Researcher: The target is the ATP-cone domain of the transcriptional repressor NrdR from Deinococcus radiodurans: LMVVKRSGVREAFNPDKLLRGLALASEKRPVEEAALRTFAYSFEDEVQGGEIPTEEIGRRAMTFLRPLDDVAYIRFASVYRDFDSLER

The starting antibody Fv, numbered sequentially along each chain, is: VH: EVQLVQSGAEVKKPGASVKVSCKASGYLFNVHPMHWVRQAPGQGLEWIGGINFVFGTIKYRQKFQGRVTMTADTSTSTVYMELSSLRSEDTAVYYCARVGVDEERMTPIYGFDVWGQGTLVTVSS VL: DVQVTQSPSSLSASVGDRVTITCRSSQSALRSSGKNVLSWYLHKPGKAPQLLIYEASNRESGVPDRFSGSGSGTDFTLTISSLQPEDFATYYCMQSLGGPNTFGQGTKVEIK

Structure prediction before any mutation:
């Protein structure tokens, strides 16, 4: 599964990178880490076509978080606006 | 302590619907995807469909598309499978099964590690 | 559609025998992660199926070590090194590619 960045750059999808972002957004929140792991690791089975835009990953992550915890959702949306900075 | 307990046997007439329940206990219900598998008399195992709660997706095998509906009640940790427009060939034992987790990595595996006891659905005129 | 074919469809064996069951998939089960998305199950009449092997070669907790799985890509093998009385059952492989799960047709292992 390949991630297509806004710049057009392609990189392999890394579920651990997504999981780290979700965990950061969920720090000290009542969100089960096992749910974050299942979500992050579901992409390869749930995404067809072998490619996914960065924006779609972010959108799906926010949809996942919203019913779980409003604070984690807001934190993730903030972090995801600077998605390219997470690379740093 | 991890258990999946299904509703009891059902006898239905052709054209009716059946709704089988699967109550989970002993684990974090939403974390493990849930699937349904059946076995008709003299036949092998046949996958019907599955729900991934945290990803928010439901998938059905094409032959059941339009006749099967899977739902869940998270407050009771229960998954339901409803099959409509029943035919005699839908006579089978229906199982719920959860997707397991690799105990070392705590990541989902490709396999159903816990199964319900099965629910016999008999469709006869 | 993925086709999954087991061989043999049935076999007769004695306690103590080494038994080998094969599973062939029409599409590679090897994911880009390096995982083979193939699992093995034991099923006895009146009981729920039991997971034996996941991801081609990983033994599920509580499964005796006489059960082993091997293979990659399209060809997979379940081996029972020394058949025991409780091992007479029907065995199924399952491939989990791309969403739909597909079982093989099953292999019935009977007492000789």
């Amino acid at each position: 599964l390949m991630v297509v960045k806004r710049s057009g750059v392609r990189e392999a999808f890394n579920p651990d990178k997504l999981l780290r972002g979700l965990a950061l957004a969920s720090e000290k929140r009542p969100v089960e880490e096992a749910a974050l792991r299942t979500f992050a690791y579901s992409f390869e089975d749930e995404v067809q076509g072998g490619e996914i835009p960065t924006e779609e990953i972010g959108r799906r992550a926010m949809t996942f978080l919203r019913p779980l915890d409003d604070v984690a959702y807001i934190r993730f949306a903030s972090v995801y606006r600077d998605f390219d900075s997470l690379e740093r | 302590e991890v258990q999946l307990v299904q509703s009891g046997a059902e006898v239905k007439k052709p054209g009716a619907s059946v709704k089988v329940s699967c109550k989970a206990s002993g684990y974090l219900f939403n974390v493990h995807p849930m699937h349904w598998v059946r076995q008709a008399p003299g036949q092998g195992l046949e996958w019907i469909g599955g729900i991934n709660f945290v990803f928010g997706t439901i998938k059905y095998r094409q032959k059941f598309q339009g006749r099967v509906t899977m739902t869940a009640d998270t407050s009771t940790s229960t998954v339901y499978m409803e099959l409509s427009s029943l035919r005699s060939e839908d006579t089978a034992v229906y199982y719920c099964a959860r997707v397991g987790v690799d105990e070392e990595r705590m990541t989902p595996i490709y396999g159903f590690d816990v199964w319900g006891q099965g629910t016999l659905v008999t469709v006869s005129s | 559609d993925v086709q999954v074919t087991q061989s043999p469809s049935s076999l007769s064996a004695s306690v103590g025998d080494r038994v080998t069951i094969t599973c062939r998939s029409s599409q590679s089960a090897l994911r880009s992660s390096g995982k083979n998305v193939l699992s093995w199950y034991l099923h006895k009449p009146g009981k729920a199926p039991q997971l034996l092997i996941y991801e081609a070669s990983n033994r599920e907790s509580g499964v005796p070590d006489r059960f082993s799985g091997s293979g990659s890509g399209t060809d997979f093998t379940l081996t029972i090194s020394s058949l025991q009385p409780e091992d007479f059952a029907t065995y199924y492989c399952m491939q989990s590619l791309g969403g739909p799960n597909t079982f093989g047709q099953g292999t019935k292992v009977e007492i000789k």

Modeller: All structures and binding outcomes here are predictions from modelled complexes, not measurements.

Researcher: How would heavy P33D + light R31K change the interaction with the target?

Modeller: It would weaken it greatly, by the prediction. Light Arg31 in CDR-L1 forms a salt bridge with target Asp45, rests against target Glu44 and hydrogen-bonds to its backbone. Heavy Pro33 in CDR-H1 only grazes target Thr38. The variant has no reliable pose, so neither replacement can be singled out. The starting design remains the baseline.

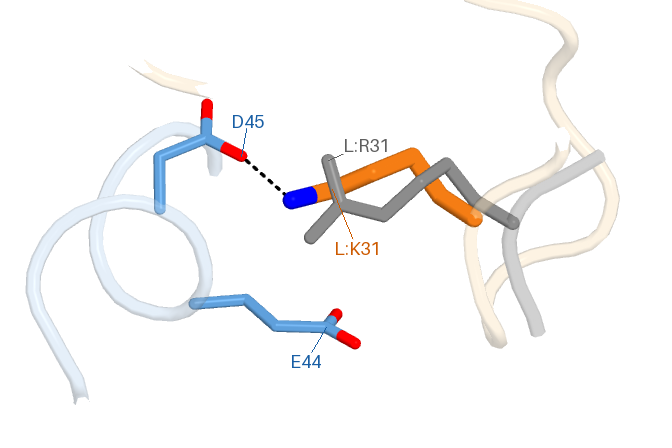
Light R31K beside target Glu44 and Asp45, with the old side chain gray, the new one orange and target residues blue. These views use one predicted model apiece and draw its polar contacts as dashes; the discussion ignores those that don't recur across predictions.

Researcher: Would heavy F55L + light G98E likely compromise the binder's hold?

Modeller: Yes, a severe loss is predicted. Heavy Phe55 in CDR-H2 lies against target Phe39, Ser42, Phe43, Glu46 and Arg60, while the backbone of light Gly98 in CDR-L3 hydrogen-bonds to target Gln48. Losing the ring or adding an acid near an acidic surface could each hurt, but the variant cannot be placed with confidence.

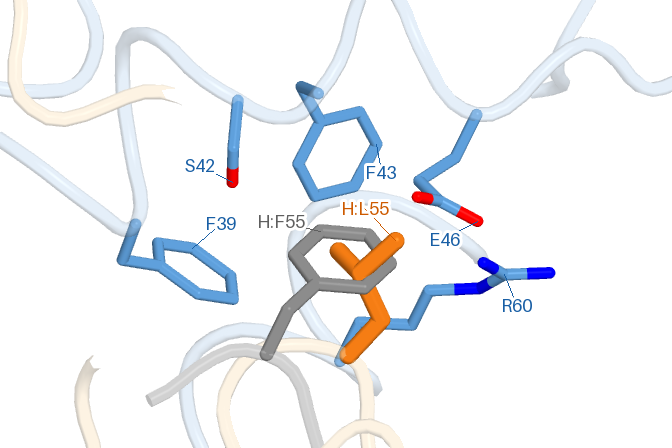
Heavy F55L with target Phe39, Ser42, Phe43, Glu46 and Arg60.

Researcher: What's the likely effect of heavy F55D alone?

Modeller: A large loss in predicted binding, with no dependable pose. Aspartate would put a short, charged side chain where a ring meets the target's phenylalanines, and close to target Glu46. Lost nonpolar contact and charge repulsion are both plausible costs.

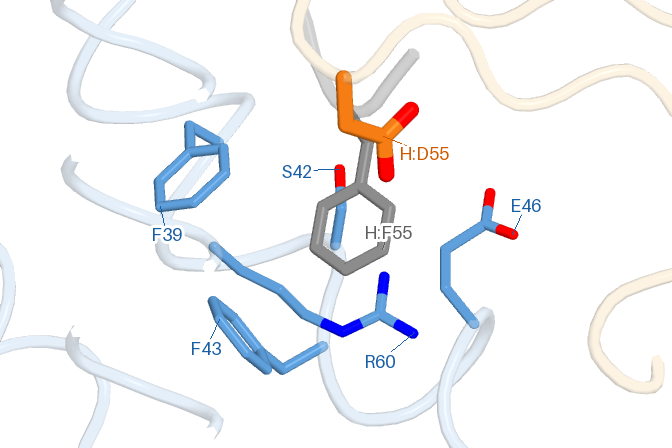
Heavy F55D, laid onto the baseline pose, with target Phe39, Ser42, Phe43, Glu46 and Arg60.

Researcher: How would heavy P33E change the interaction?

Modeller: It is expected to weaken it sharply. Proline's faint touch on target Thr38 does not explain so large an effect, and the new contacts are uncertain. Proline may support the loop's shape, or the site may tolerate an acid poorly. Either reading also fits the earlier variant containing heavy P33D.

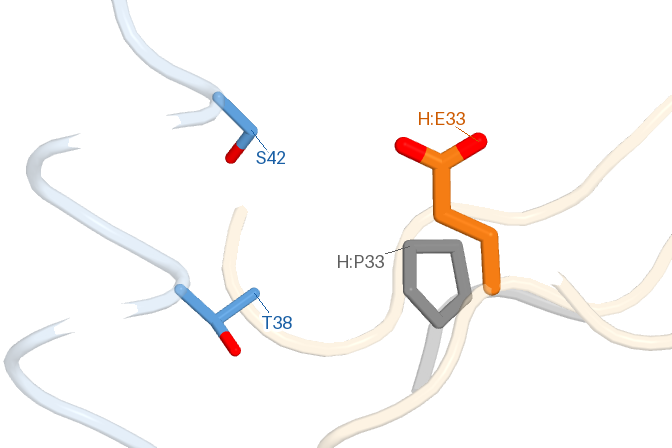
Heavy P33E near target Thr38 and Ser42.

Researcher: Would heavy N52D + heavy P108E compromise the hold?

Modeller: Yes, the modelled hold is far weaker. Heavy Asn52 in CDR-H2 hydrogen-bonds to target Ser42 and Glu46, and heavy Pro108 in CDR-H3 sits against target Thr38 and Tyr41. No trustworthy pose emerges. The added acids may be repelled by the target helix carrying Glu44, Asp45 and Glu46, though their separate effects are unknown.

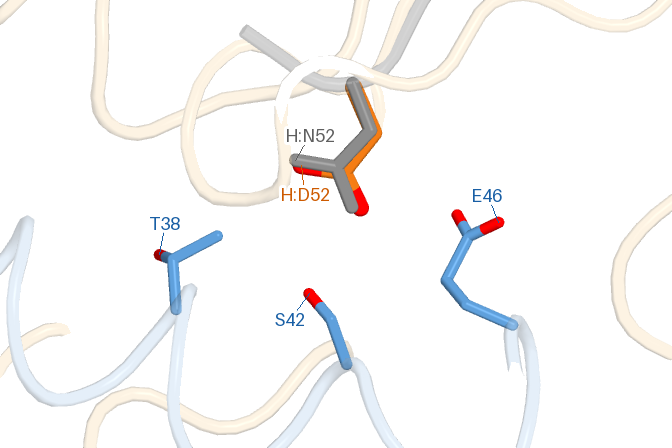
Heavy N52D, laid onto the baseline pose, with target Thr38, Ser42 and Glu46.

Researcher: What's the likely effect of heavy P108Y?

Modeller: A predicted gain in binding. Where proline meets target Thr38 and Tyr41, tyrosine reaches across target Thr38, Ser42 and Glu46, and its backbone hydrogen-bonds to that serine. The pose shifts, bringing heavy Val31 against target Thr38 and heavy Met106 against target Ala34 and Arg37. In exchange, heavy Asn52 loses its hydrogen bonds to the target, and heavy Val54 leaves target Thr38. Broader coverage of the helix seems to outweigh those losses. This variant becomes the baseline.

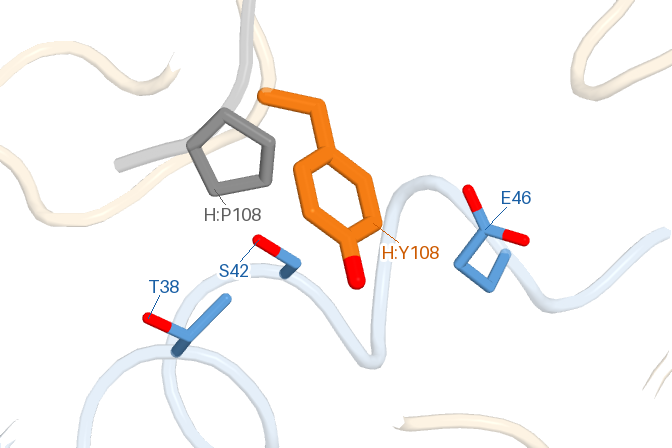
Heavy P108Y with target Thr38, Ser42 and Glu46, the old binder laid onto the new pose.

Researcher: How would heavy F55V change the interaction?

Modeller: It would weaken it greatly, according to the model. In the new baseline, heavy Phe55 still covers target Phe39, Ser42, Phe43 and Glu46. Valine is nonpolar but probably cannot fill the space of a ring, and the variant finds no convincing placement.

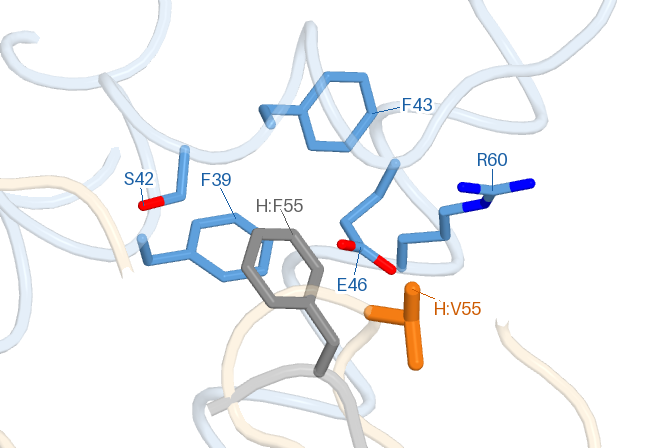
Heavy F55V with target Phe39, Ser42, Phe43, Glu46 and Arg60.

Researcher: Would heavy V31A likely loosen the hold?

Modeller: Yes, the predicted loss is large. Heavy Val31 in CDR-H1 nestles against target Ala34, Ala35 and Thr38. These small side chains let a partner approach the helix closely, and valine's branches probably fill room that alanine leaves empty. The variant's pose is too uncertain to confirm that.

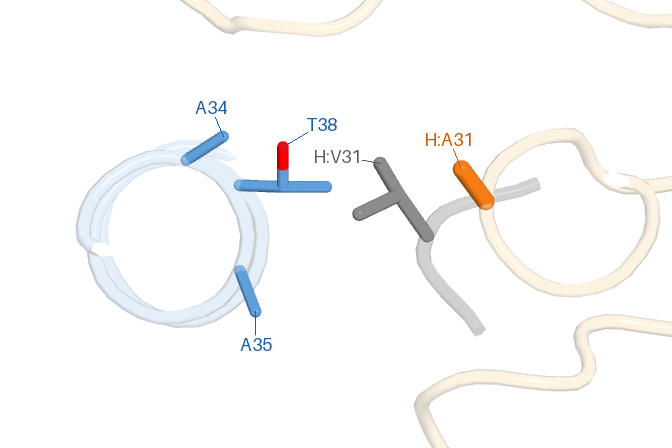
Heavy V31A with target Ala34, Ala35 and Thr38.

Researcher: What's the likely effect of light G98R?

Modeller: A loss in computed binding. In this baseline, light Gly98 has no persistent contact with the target, and arginine makes none either. Elsewhere, light Arg31 gains a salt bridge with target Asp45, while light Ser33 loses its hydrogen bond to that residue. The effect looks indirect, perhaps because the loop benefits from glycine's flexibility.

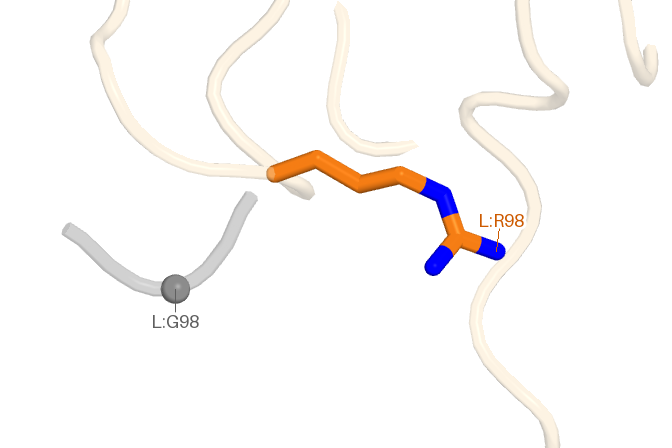
Light G98R, the old binder laid onto the new pose, with no target residue close enough to draw.

Researcher: How would light S33N change the interaction?

Modeller: It is predicted to weaken it. Both serine and asparagine at this CDR-L1 position hydrogen-bond to target Asp45, but in the variant heavy Tyr108 loses contact with target Glu46. The longer side chain may keep its own bond at the expense of the neighbouring fit, though the contacts leave the cause unclear.

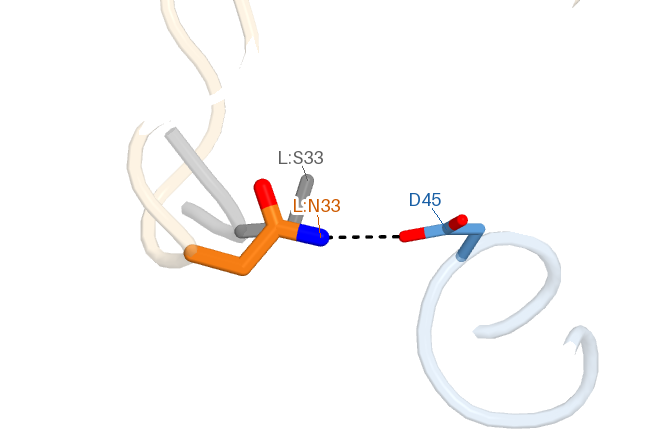
Light S33N with target Asp45.

Researcher: Would heavy M106L + heavy Y108P compromise the hold?

Modeller: Unlikely; the predicted hold stays about the same. Heavy Met106 in CDR-H3 lies along target Ala34, Arg37 and Tyr41, whereas leucine only brushes Arg37. Proline gives up tyrosine's contacts with target Ser42 and Glu46 and rests on target Thr38 and Tyr41.

The pose shifts too. Heavy Asn52 regains its hydrogen bond to target Ser42, heavy Val54 returns to target Thr38, and heavy Val31 trades packing on that threonine for a backbone hydrogen bond. Hydrogen bonds from heavy Tyr110 to target Glu46 and from light Ser33 to target Asp45 disappear. These exchanges may roughly cancel. The baseline keeps heavy Met106 and Tyr108.

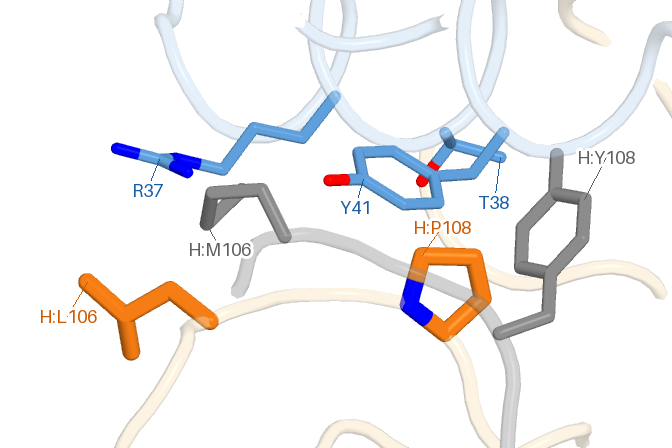
Heavy M106L + heavy Y108P with target Arg37, Thr38 and Tyr41, the old binder laid onto the new pose.

Researcher: What's the likely effect of heavy F55I?

Modeller: A steep drop in predicted binding, without a well-defined pose. Isoleucine is larger than valine and strongly hydrophobic, yet it does not stand in for the ring against target Phe39 and Phe43. That suggests shape matters as well as nonpolar character.

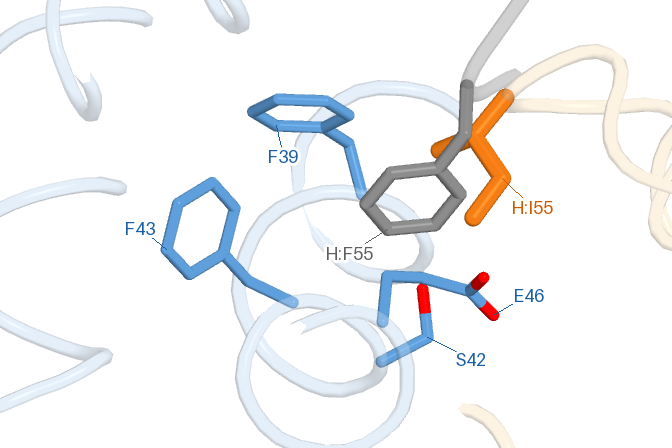
Heavy F55I with target Phe39, Ser42, Phe43 and Glu46.

Researcher: How would heavy F55L on its own change the interaction?

Modeller: It would weaken it greatly in the model, again leaving the placement uncertain. Leucine is therefore costly even without light G98E. Since aspartate, valine, isoleucine and leucine all fare badly here, I infer that the patch around target Phe39 and Phe43 favors a broad, flat aromatic partner.

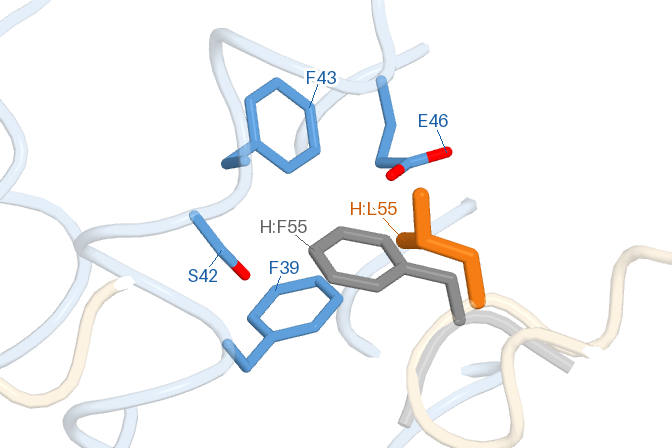
Heavy F55L with target Phe39, Ser42, Phe43 and Glu46.

Researcher: Would light V37F likely compromise the hold?

Modeller: Unlikely; the hold is predicted to tighten greatly. Light Val37 in CDR-L1 makes no lasting contact with the target, whereas phenylalanine reaches target Asp45 and packs against it. An acidic residue offers surface to cover as well as charge, and the larger ring may fill a gap beside it. This variant becomes the baseline.

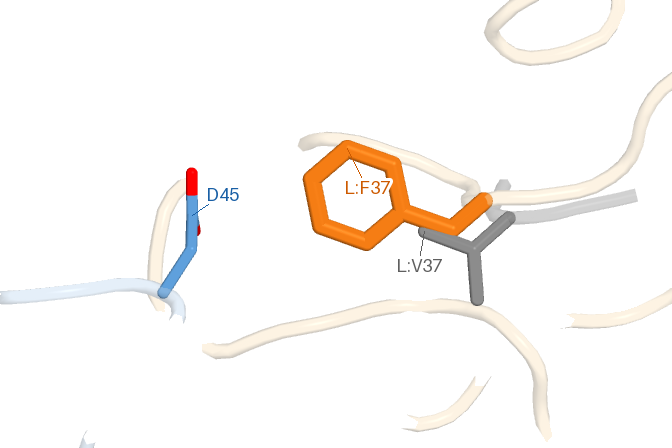
Light V37F with target Asp45.

Researcher: What's the likely effect of heavy M106V?

Modeller: A large loss in expected binding. Methionine now spans target Ala34 and Arg37, and valine keeps only Arg37. Lost reach may not be the whole explanation, because leucine also gave up that alanine with little overall change, albeit alongside heavy Y108P. Valine's branching next to the backbone might suit this loop poorly. Methionine stays.

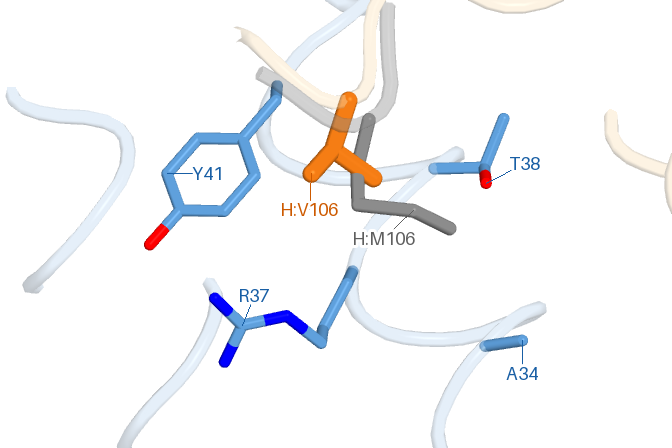
Heavy M106V with target Ala34, Arg37, Thr38 and Tyr41.

Researcher: How would heavy V54I + heavy V101I change the interaction?

Modeller: It would strengthen it, by the prediction. Heavy Ile54 in CDR-H2 keeps valine's contacts with target Phe39 and Phe64 and adds target Ala35. Heavy Ile101 in CDR-H3 just grazes target Thr38, where valine has no stable contact. Each replacement adds a carbon and may improve the fit, but neither is tested alone, so the credit stays with the pair. Both are carried forward.

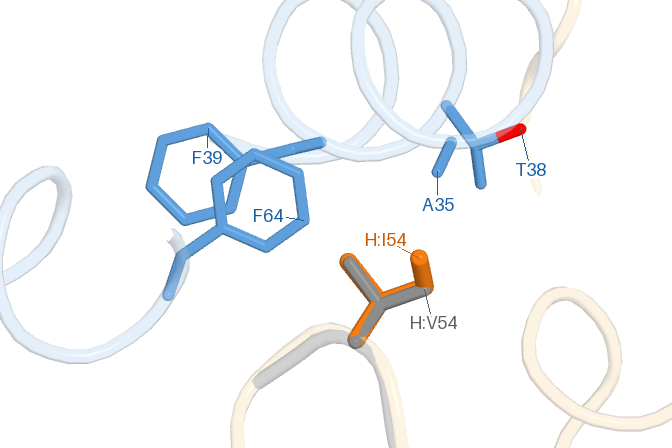
Heavy V54I with target Ala35, Thr38, Phe39 and Phe64.

Researcher: Which design ranks best overall?

Modeller: The one carrying heavy V54I + heavy V101I + heavy P108Y + light V37F. Its predicted binding is far better than the start's, and its interface is modelled with confidence: VH: EVQLVQSGAEVKKPGASVKVSCKASGYLFNVHPMHWVRQAPGQGLEWIGGINFIFGTIKYRQKFQGRVTMTADTSTSTVYMELSSLRSEDTAVYYCARVGIDEERMTYIYGFDVWGQGTLVTVSS VL: DVQVTQSPSSLSASVGDRVTITCRSSQSALRSSGKNFLSWYLHKPGKAPQLLIYEASNRESGVPDRFSGSGSGTDFTLTISSLQPEDFATYYCMQSLGGPNTFGQGTKVEIK

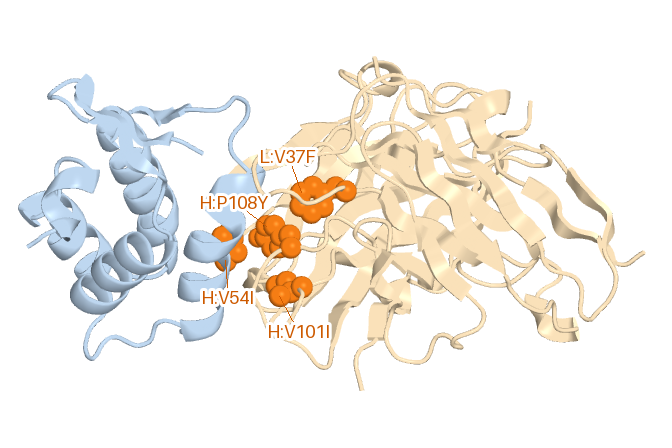
The whole final complex, with the target pale blue, the binder pale orange and side chains that differ from the start as orange spheres.

Researcher: What does this target want from a binder?

Modeller: The predictions favor close, largely nonpolar coverage of the target's helical surface from Ala34 to Glu46. That means an aromatic ring at heavy 55 against target Phe39 and Phe43, with a branched hydrophobic residue at heavy 54 reaching target Phe64. Valine suits heavy 31 beside the target's alanines, and flexible methionine suits heavy 106 along target Ala34 and Arg37. Tyrosine at heavy 108 covers target Thr38 and Ser42, although proline there ranks similarly when paired with heavy Leu106. Heavy Leu28 and Thr107 meet target Glu32 and Tyr41 respectively, but no variant tests them.

At the acidic end, the predictions favor polar partners backed by aromatic packing. Heavy Tyr110 hydrogen-bonds to target Glu46. Target Asp45 receives a hydrogen bond from light Ser33, another to its backbone from light Arg31, a salt bridge from light Lys35 and contact from the ring of light Phe37.

They argue against aliphatic or acidic residues at heavy 55, alanine at heavy 31, valine at heavy 106, asparagine at light 33 and arginine at light 98. New acids around this interface also look best avoided: every variant carrying one is predicted to bind far worse, though only those at heavy 33 and 55 are tested alone.